# Fitting a nanobody to a SpoIIAA-like protein

The starting design is a 124-residue nanobody that sits against a largely helical surface of the SpoIIAA-like protein from Flexibacter flexilis DSM 6793.

Target: MSQFKVSYDQEHFFIRAETVGFLSHEMYAEGWAQVVQLFEKHPACHRLLIVVIDGKIIPTENQHVFVDDFLPKIQTVMHGRTLKYARVIHGDLFNKISTQNLYKQIQDRLPNVTLKDFDAEENAIEWLDQL

Starting binder: QVKLEESGGGSVQTGGSLRLTCAASGRTLGIQVIGWFRQAPGKEREFVSGIIWYNNRTGYADSVKGRFTISRDNAKNTVDLQMNSLKPEDTAIYYCAALELVIRGGHKEYDLYWGQGTQVTVSS

The predicted pose of the binder on its target:
């Protein structure tokens, strides 16, 4: 089962994106567009949690969506805002190693971003709650 | 510390083949996955292929699937990338990378190591 679910957590004040399995180009693009929309709707939000369940190697066209569409849009929306970017990848080594260059792109485009990987969602939320 | 050394790069014509080797040394017991990345002139570094160290499960980027084969030689602590049906767009510096699992403060963390890279050039 493939999913890209995006929501805003009102208890902890972060945007949560959950992905399950292989994501088609269309699903990947729509999901990241929803993340941008939530940052626009919540201009005080400085926190993003990405939860990857059974993730696969990200296809080249999806990497282009992230780098060429999402990053420029989020850079515009987040202008001047700091961002804590947490990612939870439990047991998914191919997703983890294959996305290492995307972290460099995030840091290059969003200089006020702090990135951290976690193996459990509760640890990521605890970190996001810190200033 | 994990050290990675690539070899096997060179020049070939379109349709040709090359075999790259990544030799891992040093603290290798914690390695979980070794992968190949490439960076073409003026482009970002991209994932090519990976192999899970302990069970030999493999993965490939869509652009190389069916043409490239990753394999491991357990006796020599090496990972090979057999590249067949090479195209000009495969021209790049190819880098070996490894993720090492370490325990810090009671939590699992992953350290990333890179080799120095080896040039592959595919001419028309």
């Amino acid at each position: 089962m493939s999913q890209f679910k995006v929501s805003y957590d009102q208890e902890h004040f972060f945007i949560r994106a959950e992905t399950v399995g292989f994501l088609s180009h269309e699903m990947y693009a729509e999901g990241w567009a929803q993340v941008v929309q939530l940052f626009e709707k919540h201009p005080a939000c400085h926190r993003l949690l990405i939860v990857v369940i059974d993730g696969k190697i990200i296809p080249t066209e999806n990497q282009h969506v992230f780098v060429d569409d999402f990053l420029p849009k989020i850079q515009t929306v987040m202008h001047g805002r700091t961002l804590k970017y947490a990612r939870v990848i439990h047991g998914d080594l191919f997703n983890k190693i294959s996305t290492q260059n995307l972290y460099k792109q995030i840091q290059d485009r969003l200089p006020n971003v702090t990135l951290k990987d976690f193996d459990a969602e509760e640890n990521a939320i605890e970190w996001l709650d810190q200033l | 510390q994990v050290k990675l050394e690539e070899s096997g790069g060179g020049s070939v014509q379109t349709g040709g083949s090359l075999r790259l080797t990544c030799a891992a040394s040093g603290r290798t017991l914690g390695i979980q996955v070794i992968g190949w990345f490439r960076q073409a002139p003026g482009k970002e570094r991209e994932f090519v292929s990976g192999i899970i160290w302990y069970n030999n499960r493999t993965g490939y980027a869509d652009s190389v699937k069916g043409r490239f084969t990753i394999s491991r030689d357990n006796a020599k602590n090496t990972v090979d990338l057999q590249m067949n049906s090479l195209k000009p767009e495969d021209t790049a510096i190819y880098y070996c990378a490894a993720l090492e699992l370490v325990i810090r403060g009671g939590h699992k963390e992953y350290d990333l190591y890179w080799g120095q890279g080896t040039q592959v050039t595919v001419s028309s």

All structures and binding changes here are computed predictions rather than observations. Numbering runs sequentially along each chain, not by an antibody scheme.

The binder's three loops, CDR1 to CDR3, surround a hydrophobic patch. In CDR1, Gln32 meets target Leu93 and Val33 meets target Ile97. In CDR2, Ile52 and Arg57 lie against target Phe94. In CDR3, Leu99, Tyr110 and Leu112 together cover target Leu93, Lys96, Ile97 and Gln100. Framework residues Phe37, Glu44, Arg45 and Phe47 extend the interface.

Every substitution is made in the binder, and each mutant is compared with the parent sequence, the best design so far.

## The loops around target Leu93, Phe94 and Ile97

Problem: What happens with Ile51 to Pro, Tyr54 to Phe and Lys108 to Arg?

Solution: The mutant is predicted to bind worse. The original residues only graze target Phe94, Leu93 and Asp119, respectively, and the mutant cannot be placed reliably. Proline removes a backbone hydrogen-bond donor and may disturb the strand entering CDR2.

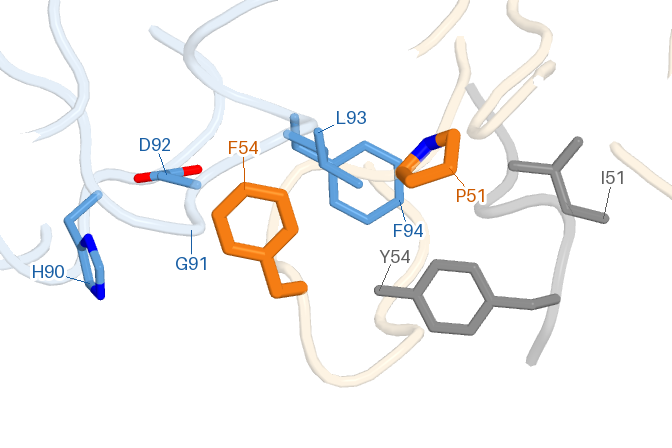
Tyr54 to Phe and Ile51 to Pro, overlaid on the parent pose near target Leu93 and Phe94, with old side chains gray, new ones orange and target residues blue. Dashes in these pictures mark polar contacts in a single prediction; the text goes by what most predictions agree on, which may be fewer bonds.

Problem: How do Val33 to Met, Gly59 to Ile and Lys108 to His fare?

Solution: Predicted binding weakens. In the parent, Val33 rests on target Ile97, while Gly59 skims target Ile57 and Phe94. Larger side chains may crowd these sites, though no dependable pose emerges to show it.

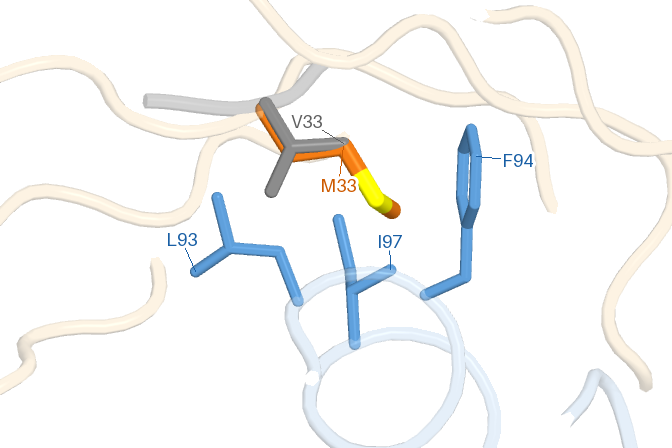
Val33 to Met, overlaid on the parent pose beside target Leu93, Phe94 and Ile97.

Problem: What follows from Gly50 to Asn, Lys108 to Arg and Leu112 to Ile?

Solution: By the model, this mutant is less likely to bind. Its placement is uncertain. Asparagine adds polar bulk near target Phe94, and isoleucine reshapes the side chain that lay against target Gln100; either could spoil the fit.

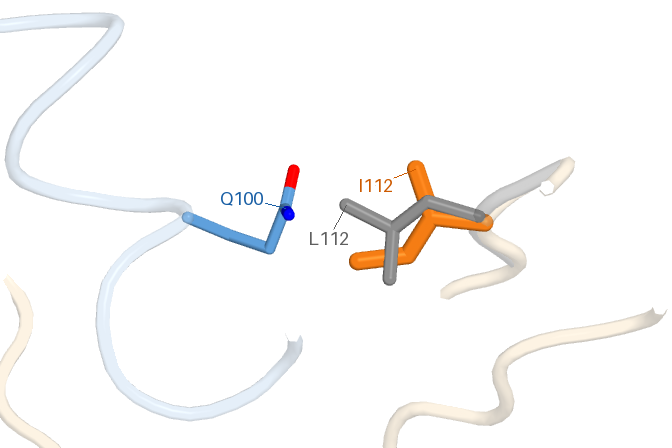
Leu112 to Ile, overlaid on the parent pose beside target Gln100.

Problem: What is the effect of Ile52 to Pro, Ala97 to Met and Leu99 to Val?

Solution: Binding is predicted to be worse, with no trustworthy pose. Binder Ile52 had covered target Leu93 and Phe94, and binder Leu99 had covered target Lys96 and Ile97. Their shorter replacements may fall short of the patch, while methionine may overfill alanine's space.

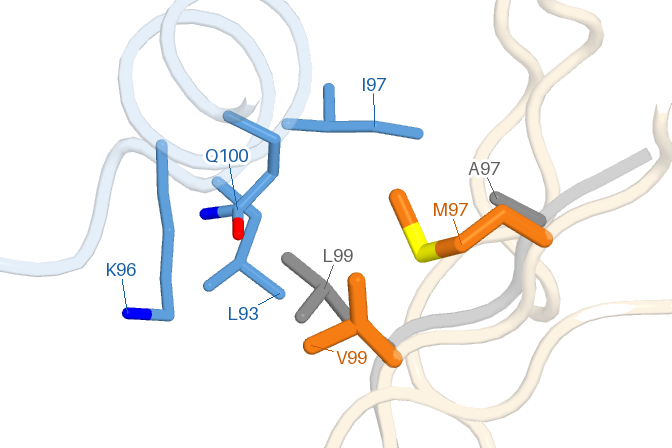
Leu99 to Val and Ala97 to Met, with target Leu93, Lys96, Ile97 and Gln100.

Problem: What comes of Val33 to Ile, Asn55 to Asp and Thr58 to Ser?

Solution: This mutant is predicted to bind far more tightly and becomes the parent sequence. Where valine met only target Ile97, Ile33 also reaches target Leu93 and Phe94. Binder position 55 still has no lasting contact, position 58 still brushes target Phe94, and binder Phe37 loses its contact with target Asn101. Isoleucine's extra carbon plausibly fills a hydrophobic gap, although no mutant separates its effect from the other two substitutions.

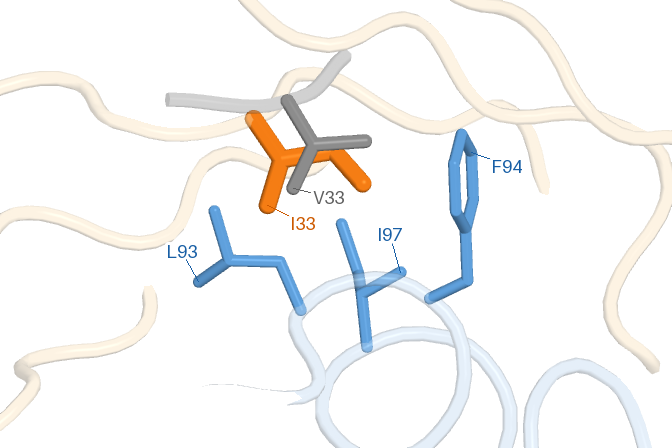
Val33 to Ile, with target Leu93, Phe94 and Ile97.

## CDR3 beside target Lys96 and Gln100

Problem: How does this parent respond to Ile33 to Met, Tyr110 to Thr and Leu112 to Val?

Solution: Predicted binding is far weaker, and the pose is unresolved. Threonine removes the ring that lay on target Leu93 and Lys96, valine shortens the reach toward target Gln100, and flexible methionine replaces compact isoleucine. Each could loosen the packing.

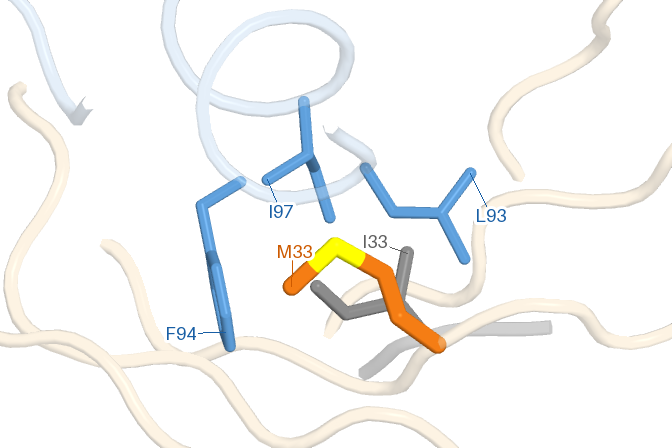
Ile33 to Met, with target Leu93, Phe94 and Ile97.

Problem: What happens with Glu109 to Asp, Tyr110 to Ser and Leu112 to Pro?

Solution: The model finds binding far less likely and settles on no reliable arrangement. Binder Glu109 had no stable contact to lose. More plausibly, serine cannot replace tyrosine's broad face against target Leu93 and Lys96, or proline distorts CDR3 beside target Gln100.

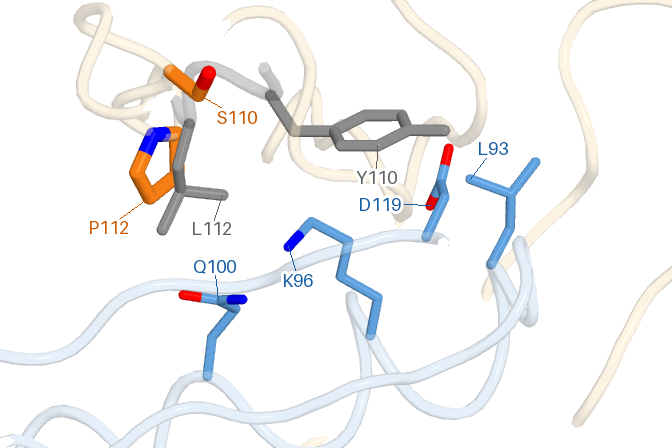
Tyr110 to Ser and Leu112 to Pro, overlaid on the parent pose near target Leu93, Lys96 and Gln100.

Problem: How do Ser58 to Asp, Glu109 to Pro and Tyr110 to Trp fare?

Solution: The mutant is predicted to bind worse, in a different pose. Position 110 leaves target Leu93 and Lys96 for target Ile58, Gln63, Ser98, Asn101 and Leu102, with a backbone hydrogen bond to Gln63. Binder Pro109 meets target Gln63 and Gln105, and binder Asp58 grazes target Leu93. These new contacts apparently do not compensate for the lost arrangement.

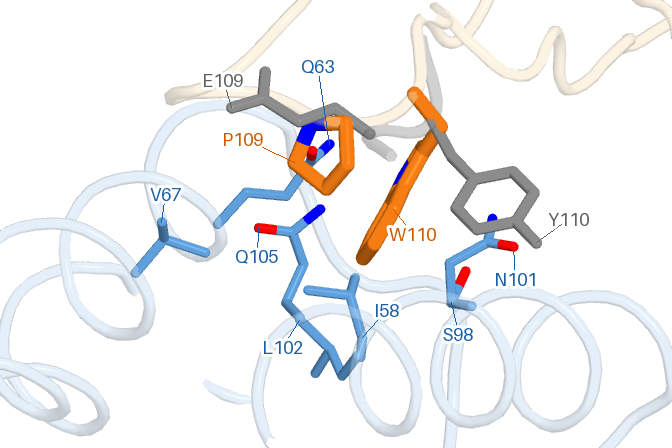
Tyr110 to Trp and Glu109 to Pro near target Gln63, Asn101 and Gln105, with the parent overlaid on the new pose.

## CDR1 and its neighbors over target Ile97

Problem: What follows from Ile33 to Leu, Gly35 to Ser and Leu99 to Val?

Solution: Weaker binding is predicted. Leu33 keeps isoleucine's partners and Ser35, like glycine, only brushes target Ile97, but Val99 no longer reaches target Lys96. Binder Arg57 also leaves target Phe94, while binder Leu112 gains target Ile97. Thinner coverage around the patch may explain the decline.

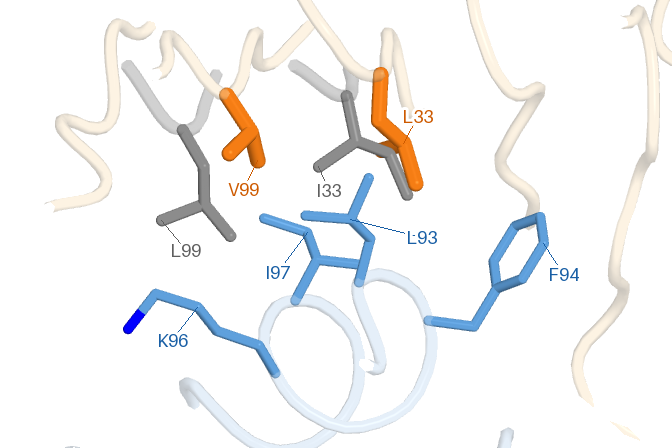
Ile33 to Leu and Leu99 to Val, with target Leu93, Phe94, Lys96 and Ile97.

Problem: What is the effect of Ile34 to Ala, Gly35 to Phe and Ile51 to Leu?

Solution: The mutant is predicted to bind far worse, and it sits differently. Binder positions 34 and 35 had lightly touched target Ile97; now Ala34 has no stable partner and Phe35 presses on target Ile57 and Phe94. Binder position 51 stays marginal. A ring in place of glycine may force the shift.

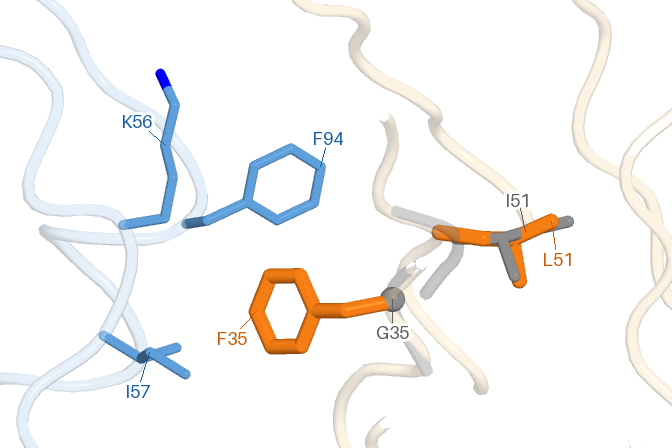
Gly35 to Phe and Ile51 to Leu near target Ile57 and Phe94, with the parent overlaid on the new pose.

Problem: What comes of Ile51 to Tyr, Arg57 to Glu and Leu112 to Met?

Solution: Binding becomes far less likely, by the model, and no clear pose is found. Binder Arg57 had rested on target Phe94, and an aromatic face generally suits arginine better than glutamate. Added bulk at binder position 51, or a more flexible chain beside target Gln100, could also contribute.

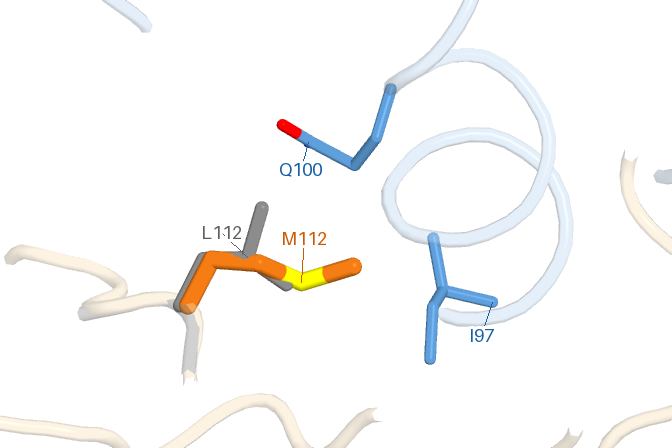
Leu112 to Met, overlaid on the parent pose near target Ile97 and Gln100.

Problem: How do Gln32 to Glu, Ile33 to Pro and Gly59 to Asp fare?

Solution: The prediction is much weaker binding, in an altered pose. Pro33 retains isoleucine's partners, but binder position 32 trades target Leu93 for a glancing touch on target Ile97. Binder Asp59 now meets target Leu93 and hydrogen-bonds to its backbone. Stripping water from acidic groups near a hydrophobic patch may cost more than that bond returns.

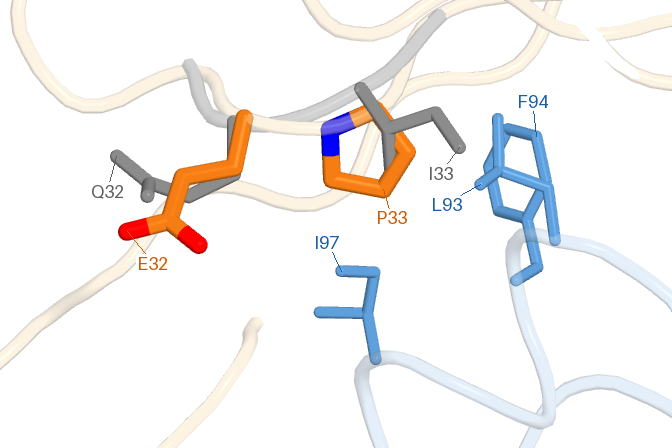
Ile33 to Pro and Gln32 to Glu near target Leu93, Phe94 and Ile97, with the parent overlaid on the new pose.

## The rim of the hydrophobic patch

Problem: What happens with Arg57 to Asn, Lys108 to Tyr and Tyr110 to Arg?

Solution: This mutant is predicted to bind far more weakly. It has no dependable placement, but Arg110 would bring positive charge toward target Lys96, and the shorter Asn57 might miss target Phe94.

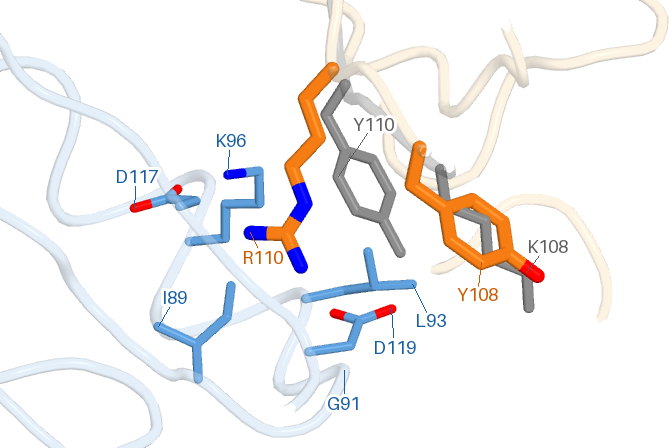
Tyr110 to Arg and Lys108 to Tyr, overlaid on the parent pose near target Leu93, Lys96 and Asp119.

Problem: What follows from Tyr54 to Ser, Gly59 to Val and Tyr110 to Arg?

Solution: Predicted binding is much worse, with the pose left uncertain. Binder Tyr54 and Gly59 made only faint contacts, so losing the ring against target Leu93 and Lys96 is a likely cause, though valine could also crowd target Ile57 and Phe94.

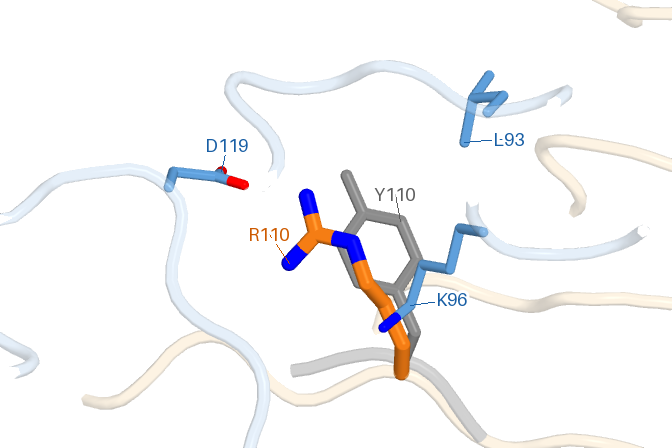
Tyr110 to Arg, overlaid on the parent pose near target Leu93, Lys96 and Asp119.

Problem: What is the effect of Gly50 to Asp, Lys108 to Leu and Tyr110 to Thr?

Solution: By the model, the mutant is far less likely to bind. No convincing complex emerges. Besides the missing tyrosine, possible causes are a new charge beside target Phe94 and a lost one near target Asp119.

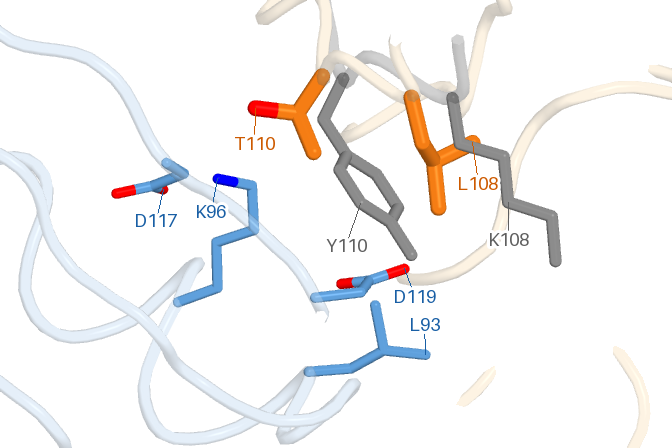
Tyr110 to Thr and Lys108 to Leu, overlaid on the parent pose near target Leu93, Lys96 and Asp119.

Problem: What comes of Ile34 to Thr, Tyr54 to Arg and Ser58 to Gly?

Solution: The mutant is predicted to bind better, and its substitutions are kept. Thr34 and Gly58 skim target Ile97 and Phe94, respectively, as their predecessors did, while binder position 54 gives up its faint touch on target Leu93. These contacts do not explain the gain.

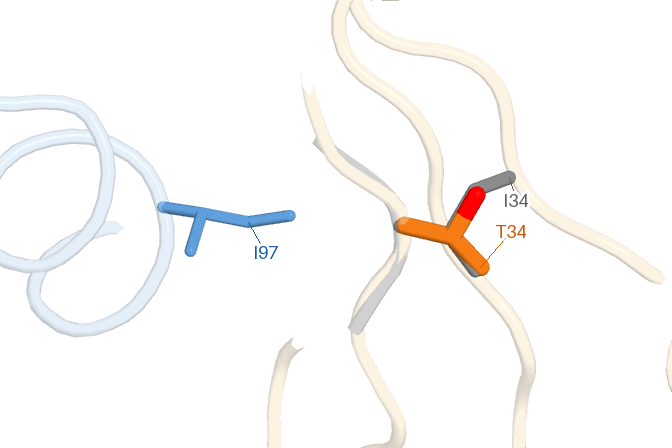
Ile34 to Thr, with target Ile97.

## The whole interface

The best design carries Val33 to Ile, Ile34 to Thr, Tyr54 to Arg, Asn55 to Asp and Thr58 to Gly (by way of serine). It is predicted to bind far better than the start, with a confidently modelled interface.

Final binder: QVKLEESGGGSVQTGGSLRLTCAASGRTLGIQITGWFRQAPGKEREFVSGIIWRDNRGGYADSVKGRFTISRDNAKNTVDLQMNSLKPEDTAIYYCAALELVIRGGHKEYDLYWGQGTQVTVSS

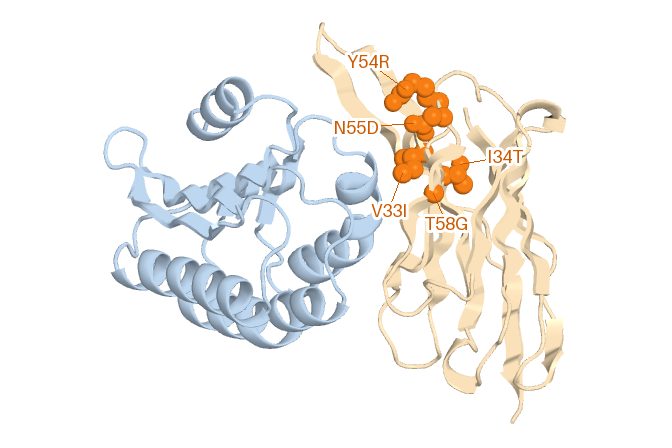
The final complex, with the target pale blue, the binder pale orange and side chains that differ from the start as orange spheres.

The predictions favor close hydrophobic cover of target Leu93, Phe94 and Ile97. Branched aliphatic side chains supply it at binder Ile33, Ile52 and Leu99, with Gln32 alongside. They also favor tyrosine at binder position 110, against target Leu93 and Lys96, and leucine at binder position 112, against target Gln100.

The framework contributes too, although its contacts are untested by substitution. Its aromatic Phe37 and Phe47 meet target Ile97, and the latter also reaches target Ile57 and Ser98. Among the polar contacts, binder Glu44 lies against target Gln105, binder Arg45 makes a backbone hydrogen bond to target Asn101, and binder Asp62 hydrogen-bonds to the side chain and backbone of target Thr60.

Because substitutions come in groups, advice on single positions remains an inference. The predictions tolerate polar or small residues at binder positions 34, 54, 55 and 58. They disfavor mutants that replace binder Tyr110, shorten Leu99, enlarge Gly35, Gly50 or Gly59, introduce proline into the contacting loops, or press acidic groups against the target's hydrophobic patch.